Scientist: How does this nanobody sit on its target, FeoA1 from Rhodospirillales?

Target sequence: MTHQELDGIVTLADLLPSQEAEIVRIETDDTVFKRRMQSLGVVLGTRVSLHRSAPLGDPRIYTLMGYSLGLRNAEARQIRVRVK

Starting nanobody: QVKLEESGGGSVQAGGSLRLSCAASGHIRRIDAMGWFRQVPGKEREGVARIRTGDGRTWYADSVRDRFTISQDNAKNTVYLQMNSLKLEDTAIYYCTLEEIIDESYHILMEVWGQGTQVTVSS

Here is the predicted structure of the unmutated complex.
Amino acid sequence: MTHQELDGIVTLADLLPSQEAEIVRIETDDTVFKRRMQSLGVVLGTRVSLHRSAPLGDPRIYTLMGYSLGLRNAEARQIRVRVK
Amino acid sequence: QVKLEESGGGSVQAGGSLRLSCAASGHIRRIDAMGWFRQVPGKEREGVARIRTGDGRTWYADSVRDRFTISQDNAKNTVYLQMNSLKLEDTAIYYCTLEEIIDESYHILMEVWGQGTQVTVSS
């Protein structure tokens, strides 16, 4: 989508440290992954921020719903967020 | 729920040594890594040392490399931080961290933090 940067929509893996965003959707053909993410609170409207990168940059630690989750960058790229 | 308990903090003169311990207890599925962060009041928390429990690979912040050593006792779910040649700037609250694997298929982690232990280095 040519206007996604103007709309502030990027992947979760694109967040910068301490940047806040809101979950838009999970774009994946893997329904098991999608259901797993939804069960962890990765749903439309959930606020998320990048808490910190791991020392090697992958996986990265995200804060949502009052807890911290580590996701590999390959998985985080499947999650679209709107930067606040 | 996973609990982390730090111990071994205290006061020491510059040039001295301390050894911190952190024991994990509770319902633990599988630990990916354990480590230490520190925080000086008014500043961001910074990583100090980390050990990947499966293969023992370590990482250290440049500011502590060659002075601090992280080690593990996997039978006790415990890590240690040996801090040698302590400097005034090492004064901070030291937090133990644990990365627990909560989904093996997608390698999803949950990060757990201890309550911290104070280390004070004086001249």

Colleague: Mostly through CDR3. Numbering each chain sequentially, its Leu109 and Glu111 form backbone hydrogen bonds with target strand residues Gly70 and Ser68. Binder Tyr106 and Ile108 lean against helical and neighboring residues, while its Asp103 pairs with target Arg36, and its Glu99 and Glu111 with target Arg52. From CDR2, Arg50 and Trp59 rest on target Pro55. All structures and binding effects here are computed, not measured.

Scientist: With that as the baseline, what does the binder mutant R50F/I108K do?

Colleague: Predicted affinity falls sharply. Binder Arg50 touches target Pro55, and binder Ile108 nestles among target Met37, Leu40 and Leu71, but the mutant has no reliable pose. A charged lysine probably suits that hydrophobic patch poorly, though the mutations' effects cannot be separated.

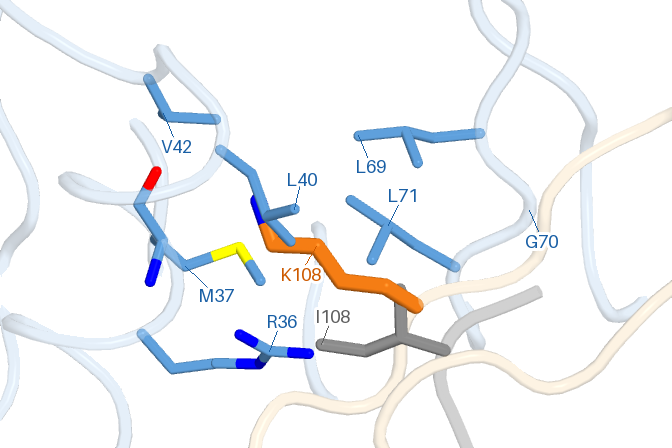
I108K near target Met37, Leu40 and Leu71, overlaid on the earlier pose, with the old side chain gray, the new orange and target residues blue. In every panel, a dashed line is a polar contact in that particular model; the text goes by what most predictions agree on, which may be fewer bonds.

Scientist: What about R29A/D103S/Y106V?

Colleague: It greatly diminishes predicted binding, and the placement becomes uncertain. Binder Arg29 has no steady contact to lose. However, serine lacks the charge for target Arg36, and valine cannot mimic binder Tyr106, which lies against target Asp30, Val32 and Phe33 and hydrogen-bonds to Asp30 and the Phe33 backbone. Either loss could matter.

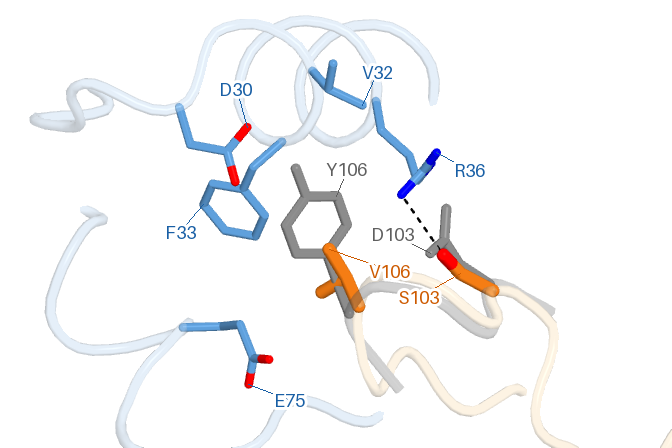
Y106V and D103S beside target Asp30, Phe33 and Arg36.

Scientist: And D103E/Y106V?

Colleague: Again predicted affinity drops steeply, with no dependable pose. Glutamate keeps the charge that pairs with target Arg36, so suspicion falls on the shared Y106V. Still, the longer acid might also misplace the salt bridge.

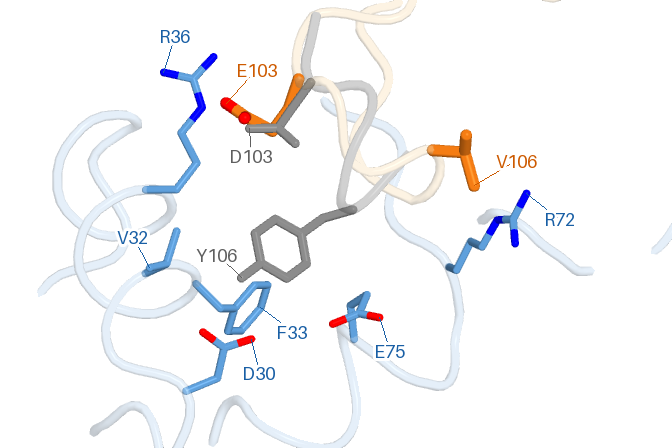
Y106V and D103E overlaid on the earlier pose, near target Asp30, Phe33 and Arg36.

Scientist: How does L109H fare?

Colleague: Modelled binding is much weaker. Binder Leu109 lies against target Pro59 and Gly70, beside its own backbone hydrogen bond. The mutant's contacts are unresolved, but a flat, polar imidazole presumably fits that nonpolar spot less well than leucine.

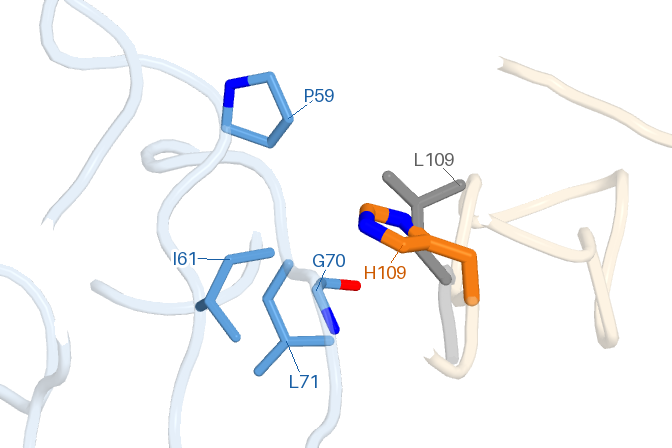
L109H beside target Pro59 and Gly70.

Scientist: What happens with H107G/M110V/E111P?

Colleague: Predicted affinity falls, and no clear pose emerges. In the baseline, binder His107 touches target Arg72, and binder Met110 touches target Tyr67. Glycine and valine offer less reach, while proline removes both the charge and the backbone NH of binder Glu111, possibly disturbing the pairing with target Ser68.

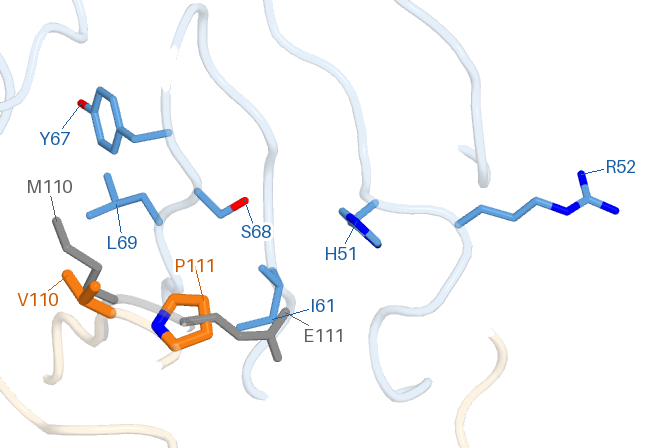
E111P and M110V near target Arg52, Tyr67 and Ser68.

Scientist: What does D32Y/H107L do?

Colleague: It boosts predicted binding and becomes the baseline. Asp32 in CDR1 has no steady contact, whereas tyrosine reaches target Pro59. Binder Leu107 keeps histidine's contact with target Arg72 and also meets Pro59, and binder Tyr106 gains target Glu75. Covering the nonpolar proline ring plausibly helps, though neither mutation can take sole credit.

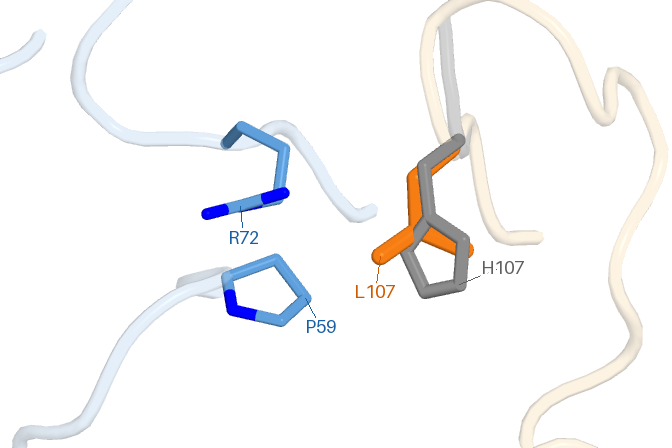
H107L with target Pro59 and Arg72.

Scientist: From there, what about Y32F/M110V/E111P?

Colleague: Predicted binding is diminished. Binder Phe32 still covers target Pro59, but binder Val110 leaves target Tyr67 and only grazes Ser68. In this baseline, binder Glu111 hydrogen-bonds to target His51 and the Ser68 backbone. Proline stays against target Ile61 and Ser68 but makes neither bond, so the broken backbone pairing is a likely contributor.

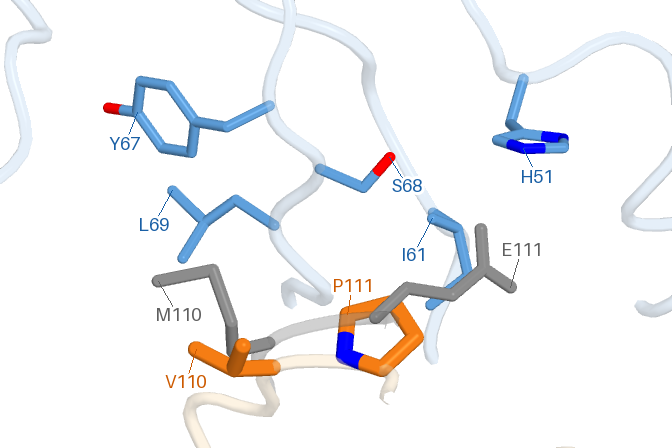
E111P and M110V near target His51, Ile61, Tyr67 and Ser68.

Scientist: And M110I alone?

Colleague: Predicted affinity is essentially unchanged, so the baseline keeps methionine. Isoleucine gives up the contact with target Tyr67 and merely brushes Ser68, which suggests that contact contributes little here.

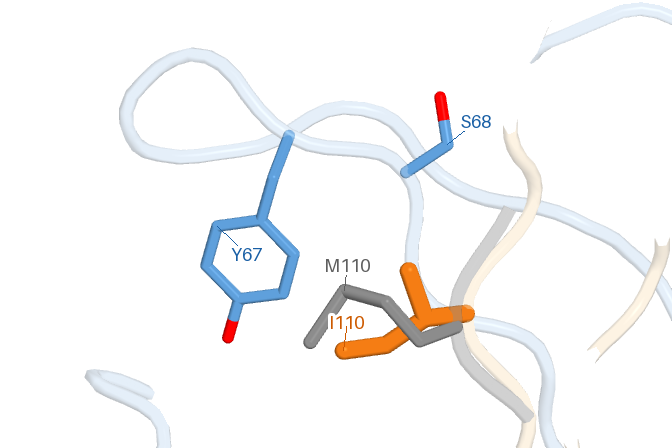
M110I beside target Tyr67 and Ser68.

Scientist: How about D103G/Y106H/L109I?

Colleague: There is a large fall in predicted affinity. Binder Gly103 loses the salt bridge to target Arg36. Binder His106 hydrogen-bonds to target Asp30 and Glu75, but loses Val32 and the bond to the Phe33 backbone. Binder Ile108 also slips off target Leu40. Since binder Ile109 retains leucine's contacts, the other mutations look more responsible.

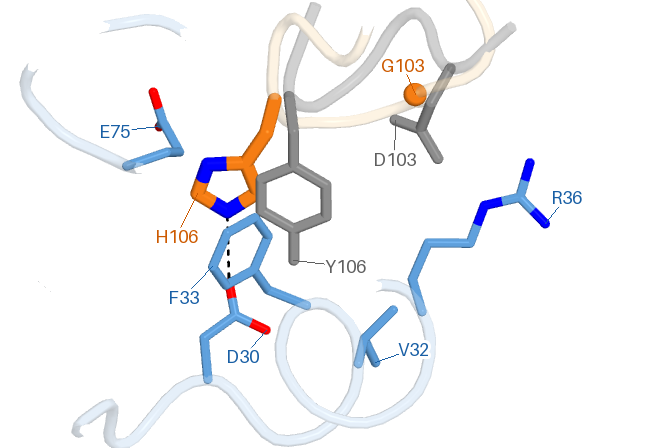
Y106H and D103G near target Asp30, Phe33, Arg36 and Glu75.

Scientist: What does L109N give?

Colleague: Far weaker predicted binding, without a trustworthy pose. Asparagine is close to leucine in size but polar. Together with L109H, this suggests that the surface at target Pro59 and Gly70 needs a hydrophobic partner.

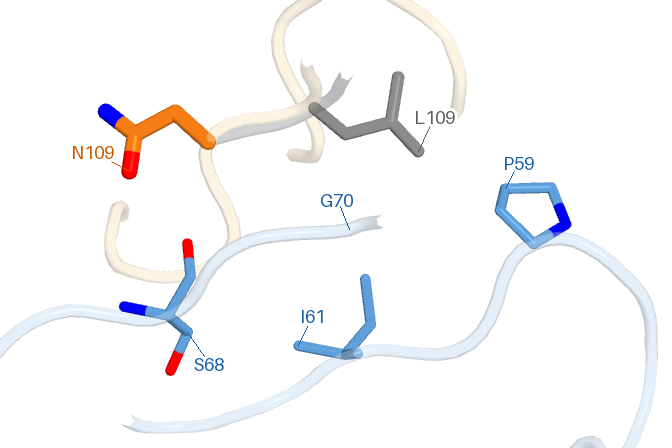
L109N overlaid on the earlier pose, beside target Pro59 and Gly70.

Scientist: And R50I/M110I/E111V?

Colleague: Predicted affinity rises, and all three mutations join the baseline. Binder Ile50 keeps target Pro55 and adds Leu56, while binder Ile110 now touches Tyr67 as methionine does. Binder Val111 drops the bond to target His51 but preserves the Ile61 contact and Ser68 backbone pairing, and framework Trp113 gains a hydrogen bond to Ser68. Extra nonpolar contact and valine's preference for strands may both help. M110I was neutral alone, which points toward its companions.

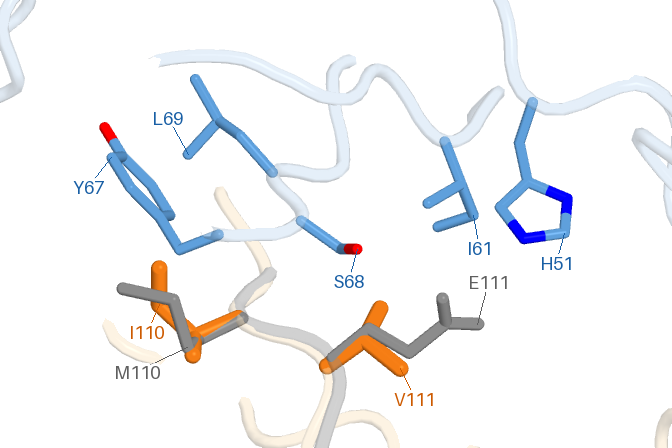
E111V and M110I near target Ile61, Tyr67 and Ser68.

Scientist: What comes of W59M/L109H/I110N?

Colleague: Expected binding diminishes greatly. Binder Met59 touches target Leu56 but loses tryptophan's contact and hydrogen bond with Pro55. Binder His109 keeps only the backbone bond to target Gly70, and binder Asn110 leaves target Tyr67. Binder Tyr32 and Leu107 also come off target Pro59, and binder Ile50 off Pro55. L109H, damaging alone earlier, could explain much of this loosening.

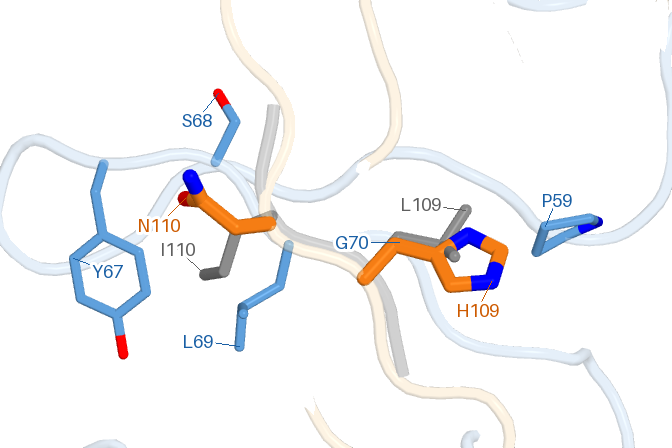
L109H and I110N near target Pro59, Tyr67 and Gly70.

Scientist: How does D103V/I108M/L109A compare?

Colleague: Predicted affinity plunges, leaving no credible pose. Valine cannot form the salt bridge with target Arg36, methionine puts a more flexible chain by target Met37, Leu40 and Leu71, and alanine offers little to cover target Pro59. Any of these could contribute.

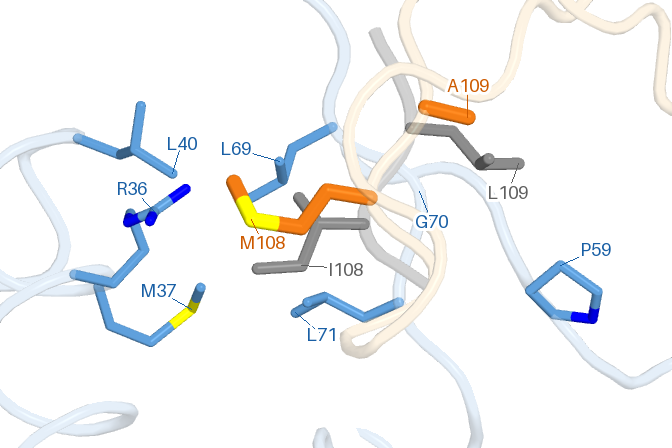
I108M and L109A among target Met37, Leu40, Pro59 and Leu71.

Scientist: What about E99W?

Colleague: This mutation boosts predicted binding and is carried forward. Binder Glu99, originally paired with target Arg52, only skims Ile61 in the current baseline. Tryptophan spreads across target Pro55, Leu56 and Ile61, so its broad ring appears to fill an underused hydrophobic patch. Binder Tyr32 also gains target Leu56, while binder Trp113 loses target His51.

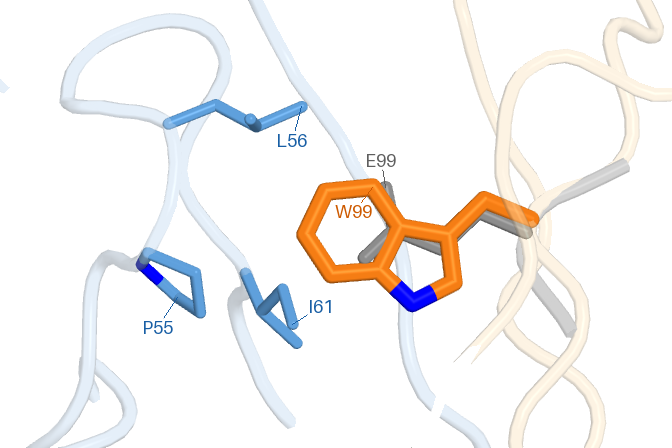
E99W with target Pro55, Leu56 and Ile61.

Scientist: And Y32H/Y106W/L107I?

Colleague: Predicted affinity falls a long way. Binder His32 and Ile107 both lose target Pro59, and His32 scarcely reaches Leu56. Binder Trp106 still lies against target Val32, Phe33 and Glu75 and gains a backbone hydrogen bond to Arg72, but lacks tyrosine's bonds to Asp30 and Phe33. Uncovering the proline and losing those bonds are both plausible causes.

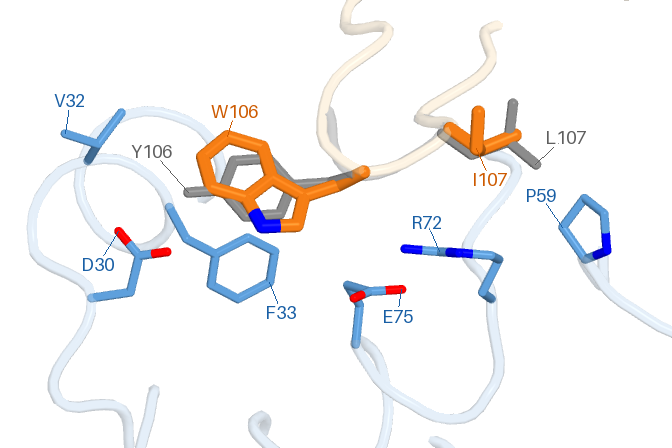
Y106W and L107I near target Asp30, Phe33, Pro59 and Arg72.

Scientist: What does I50S/W59L/V111L do?

Colleague: It diminishes predicted binding. Binder Ser50 hardly reaches target Pro55 and Leu56, which isoleucine covers. Binder Leu59 touches both but cannot donate tryptophan's hydrogen bond to the Pro55 backbone. Binder Leu111 keeps the pairing with target Ser68 yet loses Ile61, and binder Trp113 loses its Ser68 bond. The cost may be spread across these changes.

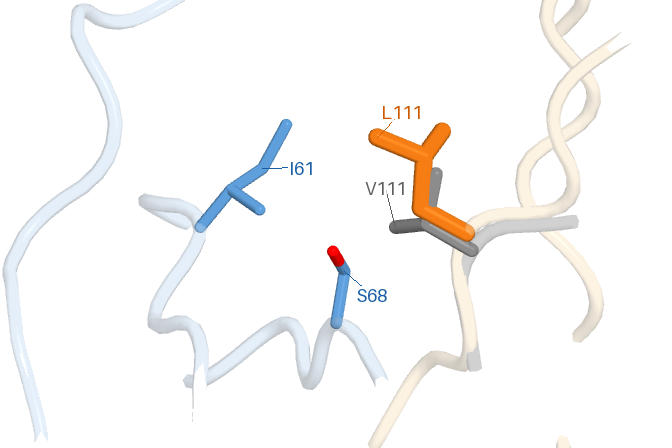
V111L beside target Ile61 and Ser68.

Scientist: Which design comes out best overall?

Colleague: The one carrying D32Y/R50I/E99W/H107L/M110I/E111V. Its predicted affinity is far above the starting design's, and its interface is modelled with confidence.

Its sequence: QVKLEESGGGSVQAGGSLRLSCAASGHIRRIYAMGWFRQVPGKEREGVAIIRTGDGRTWYADSVRDRFTISQDNAKNTVYLQMNSLKLEDTAIYYCTLWEIIDESYLILIVVWGQGTQVTVSS

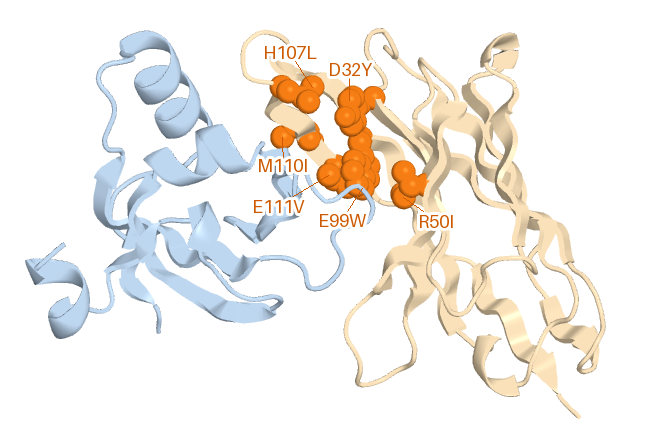
The whole final complex, with the target pale blue, the binder pale orange and side chains that differ from the start as orange spheres.

Scientist: So what does this target want from a binder?

Colleague: The predictions favor a CDR3 that pairs its backbone with target Gly70 and Ser68, through binder Leu109 and Val111. Around that, they favor hydrophobic cover for target Pro55, Leu56, Pro59 and Ile61: aromatic rings at binder positions 32, 59 and 99, and aliphatic chains at 50, 107, 109 and 111. Binder Trp99 and Leu109 have the cleanest support, since single mutations isolate them, while position 110 accepts methionine or isoleucine.

Toward the helices, the favored designs keep binder Asp103 against target Arg36, binder Tyr106 bonded to target Asp30 and Phe33, and binder Ile108 against target Met37 and Leu71.

Above all, the predictions argue against polar residues at binder position 109. With less certainty, because those mutations come in groups, they also discourage a charge at 108, proline at 111, and replacing Asp103, Tyr106 or Trp59.